# Fitting a minibinder to an arginine-rich surface

The surface this binder covers, on a CAAX protease from Mycobacteriales, is mostly helical and crowded with arginines. Each arginine offers a positively charged tip for salt bridges and a hydrocarbon stem for packing.

Target sequence: MTTQAPGPWVEQWLSPDRFGSYLRLAGGSRSRALALHEWNTCVNAALLHDFAHLEVGLRNMYNNALHGAHAHGDNHWTDTRSATVLFPQAARTHADLEKARRAAGGPSAPPGKIMAELTFGFWVLMTSSRNAPLIWQPHLQDAFSTGSNRQQIHSGLDELRKLRNRVAHHEPVNRSELNGSLRRMRRFTNYVAPELTSYLESTSQVPSLLAARP

Starting binder: MRFTLSDLTLAQLKRMTAEELAQWLRDNAKGGPMDIDAEYAVLRENGLDPDSPEVSAAMWRADDVLMKDPRR

Co-folded model of the target and the binder:
């Protein structure tokens, strides 16, 4: 049996300040401090897994809501020329759609590829107050649920976006910052489908990782 | 059990069932089960930290009840 006490290479890797923070949490134990760092890395990876399911679900929910509202010939709502009511030329949503179209291959890009190039921030932006008259009120409110408050939905999605950005940039998260966001994730998957919430809970590694925090 | 606004302590919360806490949230957090900010506000008015382990675990269990009943 081998007990590994990590040597000074950990400070070279993580910096003395970053590892020192874990050392304080670990009561001076270098092995536990490294385990806490590894634990945080695993939590971030598990959160990316969970966000992937939420993002696909939200994307398709938005697509269904906007497709039914925009029926001008054969064009999809991602075609900014035919959806100028939803996405005025001066709007940030218009610019984001044009960028996604270029990344998806240009003028002939199919709608599915365009949607796949849109970031989580795009789906948040469509719930903003600026987009309320043209997008939220006429088309998205009923997709979430009857009586949904736009500001509350927007705030919840924006908190998830902030967590997603921290995770994607390999930033440390802690349980207190995470608890509210995990509850938001459950509620937003439930807007998509209660079955998606059940699926996420059966496949997510986040709860077991949080319970096993070193 | 029936609680007024300002009556909920950590000791009481730890004794509550998920159903009791869900009902307390319905009665006191305006905006319904999908308004976490309103829930956090009413918990903080009672001196409860929504980010503490005990409170967050209780809220997680209450969510199981709240999400099964889409009406307020």
């Amino acid at each position: 049996m081998t007990t590994q006490a990590p040597g000074p290479w950990v400070e070279q890797w993580l910096s003395p300040d970053r590892f020192g923070s874990y050392l304080r949490l670990a009561g001076g134990s270098r092995s536990r401090a490294l385990a806490l760092h590894e634990w945080n890395t695993c939590v971030n990876a598990a959160l990316l897994h969970d966000f992937a399911h939420l993002e696909v679900g939200l994307r398709n929910m938005y697509n269904n809501a906007l497709h039914g509202a925009h029926a001008h010939g054969d064009n999809h709502w991602t075609d900014t020329r035919s959806a100028t009511v939803l996405f005025p030329q001066a709007a940030r949503t218009h610019a984001d759609l044009e960028k996604a179209r270029r990344a998806a291959g240009g003028p002939s890009a199919p709608p599915g590829k365009i949607m796949a190039e849109l970031t989580f921030g795009f789906w948040v932006l469509m719930t903003s107050s600026r987009n309320a008259p043209l997008i939220w009120q006429p088309h998205l409110q009923d997709a979430f649920s009857t009586g949904s408050n736009r500001q509350q939905i927007h705030s919840g999605l924006d908190e998830l976006r902030k967590l997603r950005n921290r995770v994607a940039h390999h930033e440390p998260v802690n349980r207190s910052e995470l608890n509210g966001s995990l509850r938001r994730m459950r509620r937003f998957t439930n807007y998509v489908a209660p079955e998606l919430t059940s699926y996420l809970e059966s496949t997510s590694q986040v709860p077991s990782l949080l319970a096993a925090r070193p | 059990m029936r609680f007024t606004l300002s009556d909920l302590t950590l000791a009481q919360l730890k004794r509550m069932t998920a159903e009791e806490l869900a009902q307390w949230l319905r009665d006191n957090a305006k905006g319904g089960p999908m308004d976490i900010d309103a829930e956090y506000a009413v918990l903080r008015e009672n001196g409860l930290d929504p980010d503490s382990p005990e409170v967050s675990a209780a809220m997680w269990r209450a969510d199981d009840v709240l999400m099964k009943d889409p009406r307020r």

All structures and binding effects here are computational predictions, not measurements. At each step, a script edits the baseline, the best design so far. Residues numbered up to 72 are the binder's, and higher numbers are the target's.

## Step 1: D63Q

Problem: Could D63Q weaken the interaction with the target?

Solution: Yes, it is predicted to. D63, in binder helix 4, forms salt bridges with target R183 and R187. Neutral glutamine cannot, which may explain why the variant has no reliable placement.

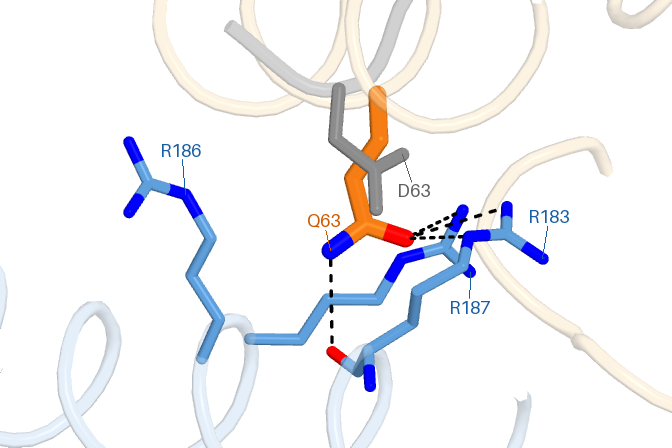
D63Q beside target R183, R186 and R187, with the old side chain gray, the new one orange and target residues blue. Only one of the repeated predictions is pictured each time, with dashes for its possible hydrogen bonds; the discussion ignores those that don't recur across predictions.

## Step 2: I36V

Problem: Does I36V raise binding?

Solution: It does in the prediction, and becomes the baseline. In helix 3, I36 rests against R183, R184 and R187. Valine, one carbon smaller, keeps the first two. The contacts alone don't explain the gain.

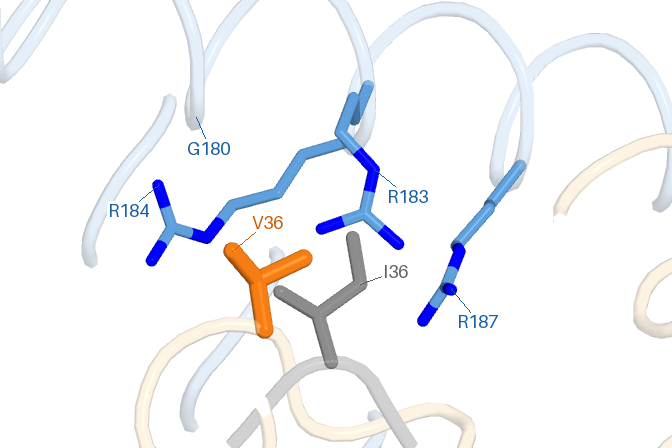
I36V among target G180, R183, R184 and R187.

## Step 3: D64F

Problem: How does D64F affect recognition of the target?

Solution: Predicted recognition suffers. Helix 4 trades a salt bridge with R186 for ring packing against R186 and E201, while D63 gains contact with R183. The charge pair seems worth more than the added packing.

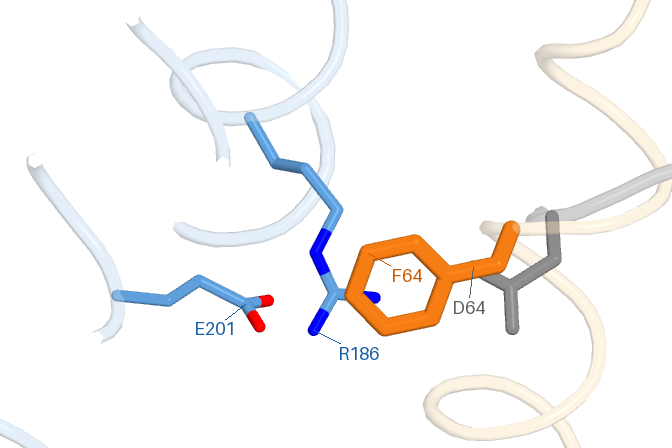
D64F beside target R186 and E201.

## Step 4: W60R and M67F

Problem: Is W60R with M67F a help, a hindrance, or neither?

Solution: A large predicted hindrance, leaving no dependable pose. In helix 4, W60 lies against L182, R183 and R186, and M67 against R186, R187 and N190. Another arginine may be repelled here, but this step cannot separate the edits.

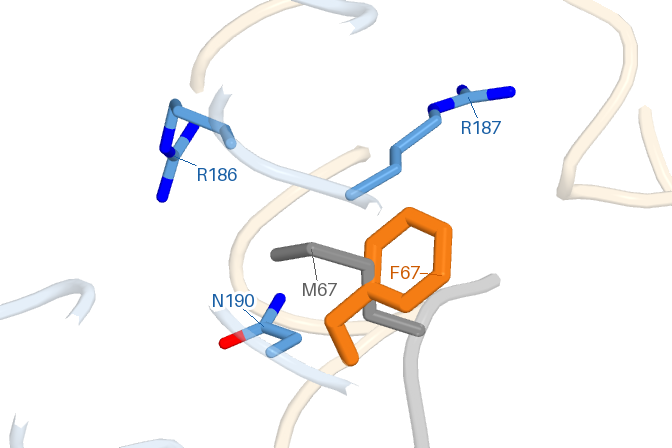
M67F near target R186, R187 and N190.

## Step 5: M34D and W60L

Problem: Could M34D with W60L weaken the interaction?

Solution: Yes, predicted binding falls sharply, and placement becomes uncertain. The baseline's loop residue M34 touches R187 and makes a backbone hydrogen bond with it. Aspartate and leucine both offer less packing surface than what they replace, so either could contribute.

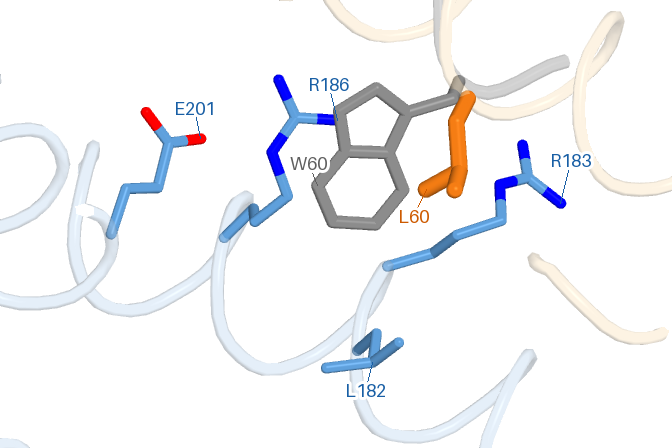
W60L among target L182, R183, R186 and E201.

## Step 6: D37N, E39D, L66V and R72Y

Problem: Do D37N, E39D, L66V and R72Y together raise binding?

Solution: They don't; they lower predicted binding. In helix 3, N37 reduces a salt bridge with R184 to a hydrogen bond, and the shorter D39 loses the bridges to R183 and R187. V66 gains packing with R187, and terminal Y72 a backbone hydrogen bond with S145, apparently too little compensation.

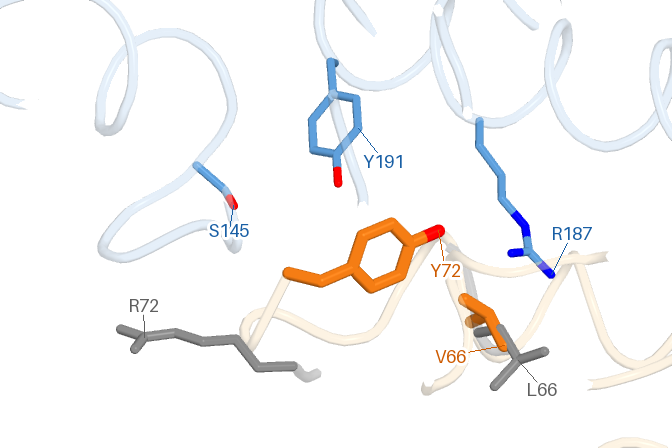
R72Y and L66V near target S145, R187 and Y191, with the old binder overlaid on the variant's pose.

## Step 7: W60Y and M67F

Problem: What do W60Y and M67F do to recognition?

Solution: Modelled recognition suffers badly, with no trustworthy pose. Both positions normally meet R186. Shrinking one ring while replacing flexible methionine with another may spoil that shared fit.

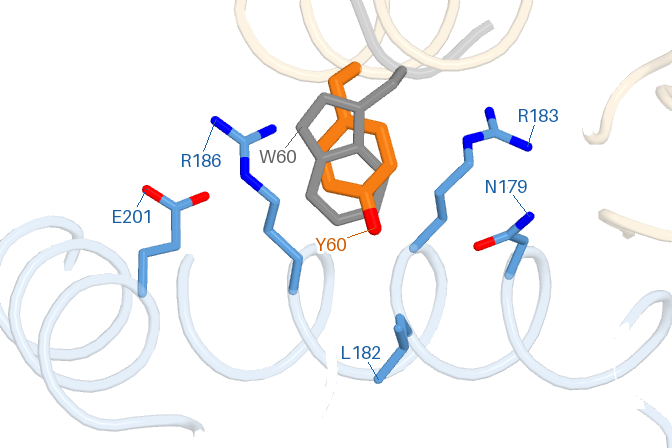
W60Y near target L182, R183 and R186.

## Step 8: D37Q and M67E

Problem: What is the verdict on D37Q with M67E?

Solution: A major hindrance to predicted binding, with no convincing placement. Glutamine removes the charge paired with R184, while glutamate puts a charge where methionine packs. Nearby arginines apparently don't make the acid's location interchangeable.

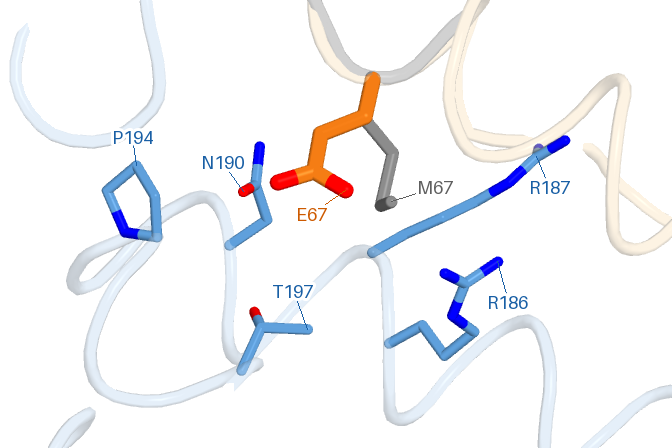
M67E, overlaid on the baseline's pose, near target R186, R187 and N190.

## Step 9: E39F and D63T

Problem: Could E39F with D63T weaken the interaction?

Solution: Yes, severely, according to a prediction that finds no firm pose. Both acids pair with R183 and R187, and D63 also reaches R186. Removing them probably loosens helices 3 and 4 from the same arginines.

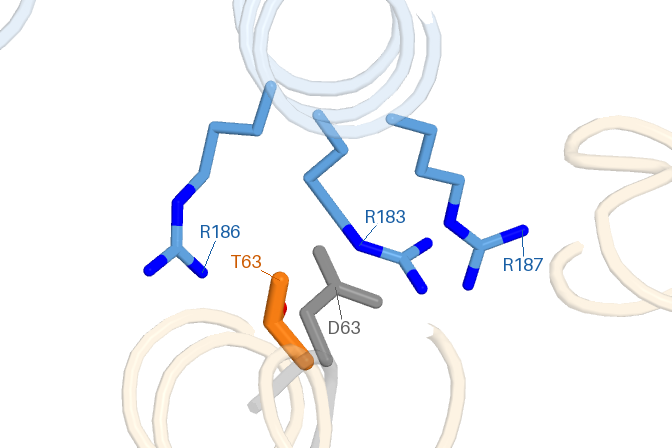
D63T, overlaid on the baseline's pose, beside target R183, R186 and R187.

## Step 10: M67F

Problem: Does M67F alone raise binding?

Solution: It doesn't; predicted binding drops and the pose is uncertain. A rigid ring may fit R186, R187 and N190 less readily than methionine. Steps 4 and 7 fare worse still, suggesting their position 60 edits add a cost.

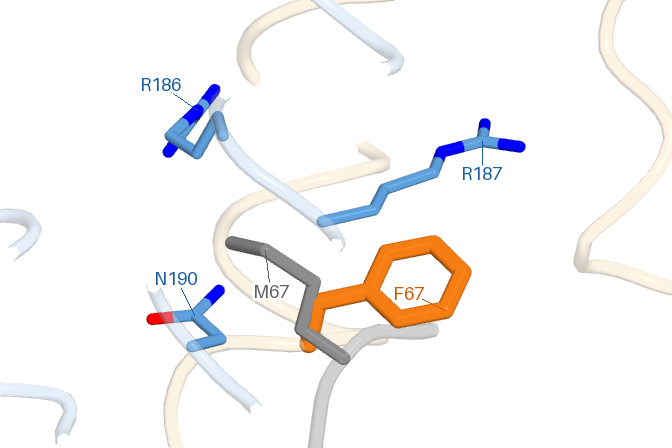
M67F beside target R186, R187 and N190.

## Step 11: M67Y

Problem: How does M67Y affect recognition?

Solution: Computed recognition suffers greatly. Tyrosine adds a hydroxyl to the ring just tried, and may fit methionine's place beside R186, R187 and N190 even less well. Without a reliable pose, that remains a guess.

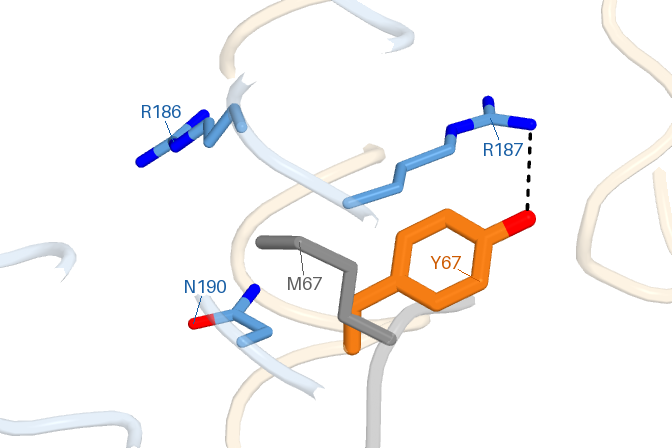
M67Y beside target R186, R187 and N190.

## Step 12: M34D, D35N, W60Y and L66Y

Problem: Are M34D, D35N, W60Y and L66Y a help, a hindrance, or neither?

Solution: A predicted help, and all four join the baseline. D34 exchanges contact with R187 for a hydrogen bond to Y191, and N35 adds one to Q152. Y60 keeps R183 and R186 but loses L182, while Y66, like leucine, only grazes R187. Binder Y40 and P50 gain hydrogen bonds to N179.

The new polar contacts may explain the gain, though no edit is isolated. M34D and W60Y also appear in losing combinations, so context seems to matter.

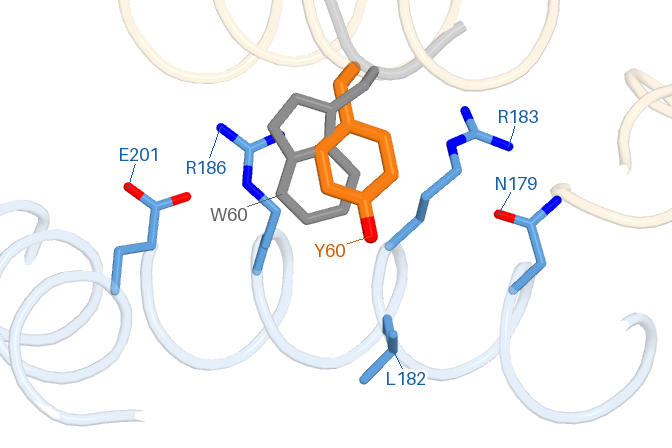
W60Y among target N179, L182, R183 and R186.

## Step 13: V36S and S56H

Problem: Could V36S with S56H weaken the interaction?

Solution: Yes, a large loss is predicted. S36 swaps packing against R184 for hydrogen bonds to E159. In helix 4, H56 replaces a hydrogen bond to N179 with packing against N179 and R183. The binder shifts and D37 loses its R184 salt bridge, a plausible part of the cost.

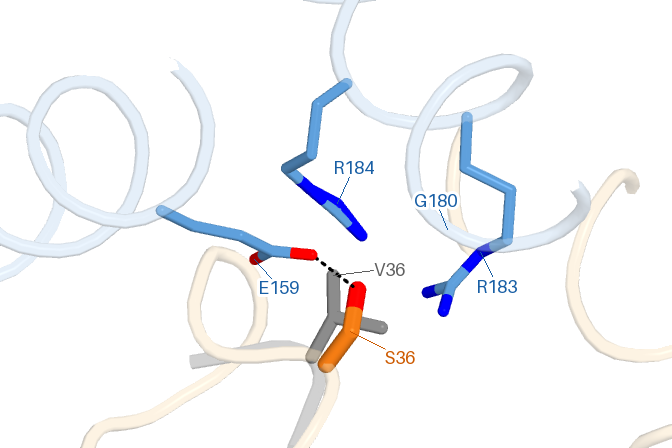
V36S near target E159, G180, R183 and R184, with the old binder overlaid on the variant's pose.

## Step 14: D34W and M59S

Problem: Do D34W and M59S raise binding?

Solution: They don't; expected binding falls steeply. W34 gives up the Y191 hydrogen bond to lie against Q152, R187 and Y191. In helix 4, small S59 scarcely reaches R183, where methionine packs, and Y40 loses its hydrogen bond to that arginine. Loosening the hold on R183 may outweigh tryptophan's contacts.

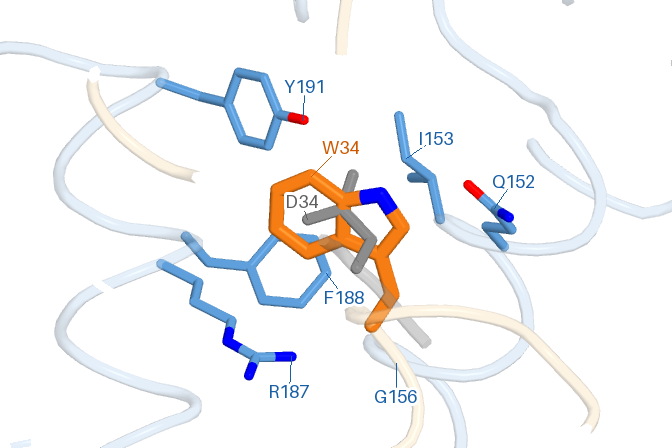
D34W near target Q152, R187 and Y191.

## Step 15: N35V and S56I

Problem: What do N35V and S56I do to recognition?

Solution: Predicted recognition improves, and both edits are kept. V35 touches Q152 without the hydrogen bond, and I56 merely brushes N179, serine's hydrogen-bond partner. Meanwhile, binder P33 settles against Q151 and S155, and D34 leaves Y191 for a salt bridge with R184. The benefit may therefore come through neighbouring residues.

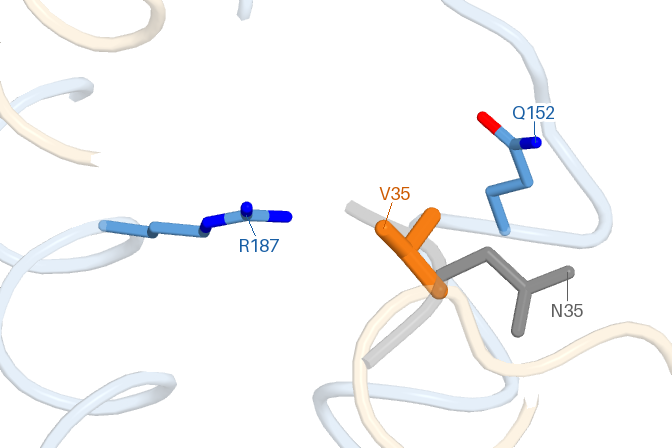
N35V beside target Q152 and R187.

## What this target wants

The best design comes from step 15 and is predicted to bind far better than the start. It carries M34D, D35V, I36V, S56I, W60Y and L66Y.

Final binder: MRFTLSDLTLAQLKRMTAEELAQWLRDNAKGGPDVVDAEYAVLRENGLDPDSPEVIAAMYRADDVYMKDPRR

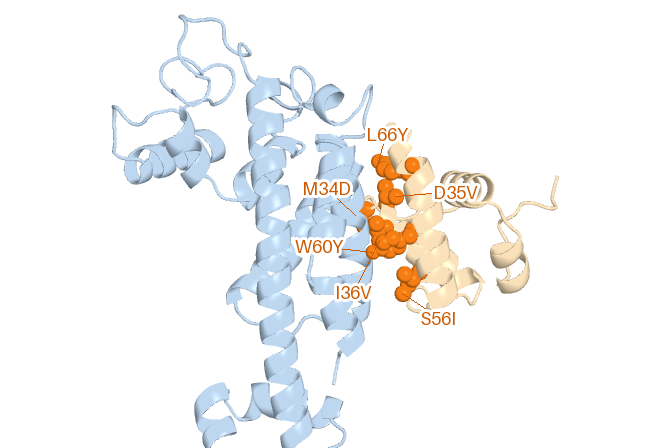
The final complex, with the target pale blue, the binder pale orange and side chains that differ from the start as orange spheres.

The predictions favor acids placed to reach the target's arginines: D34 and D37 for R184, E39 and D63 for R183 and R187, and D63 and D64 for R186.

Around those charges, they favor fitted packing: compact valines at 35 and 36, Y40 and M59 against R183, an aromatic ring at 60, Y66 against R187 and Y191, and flexible methionine at 67. Several of these preferences rest only on grouped edits or modelled contacts.

The clearest things to avoid are removing the acid at 63 or 64 and putting a ring at 67. Grouped edits also caution against neutralising 37, replacing glutamate at 39, and shrinking 36 or 59 to serine.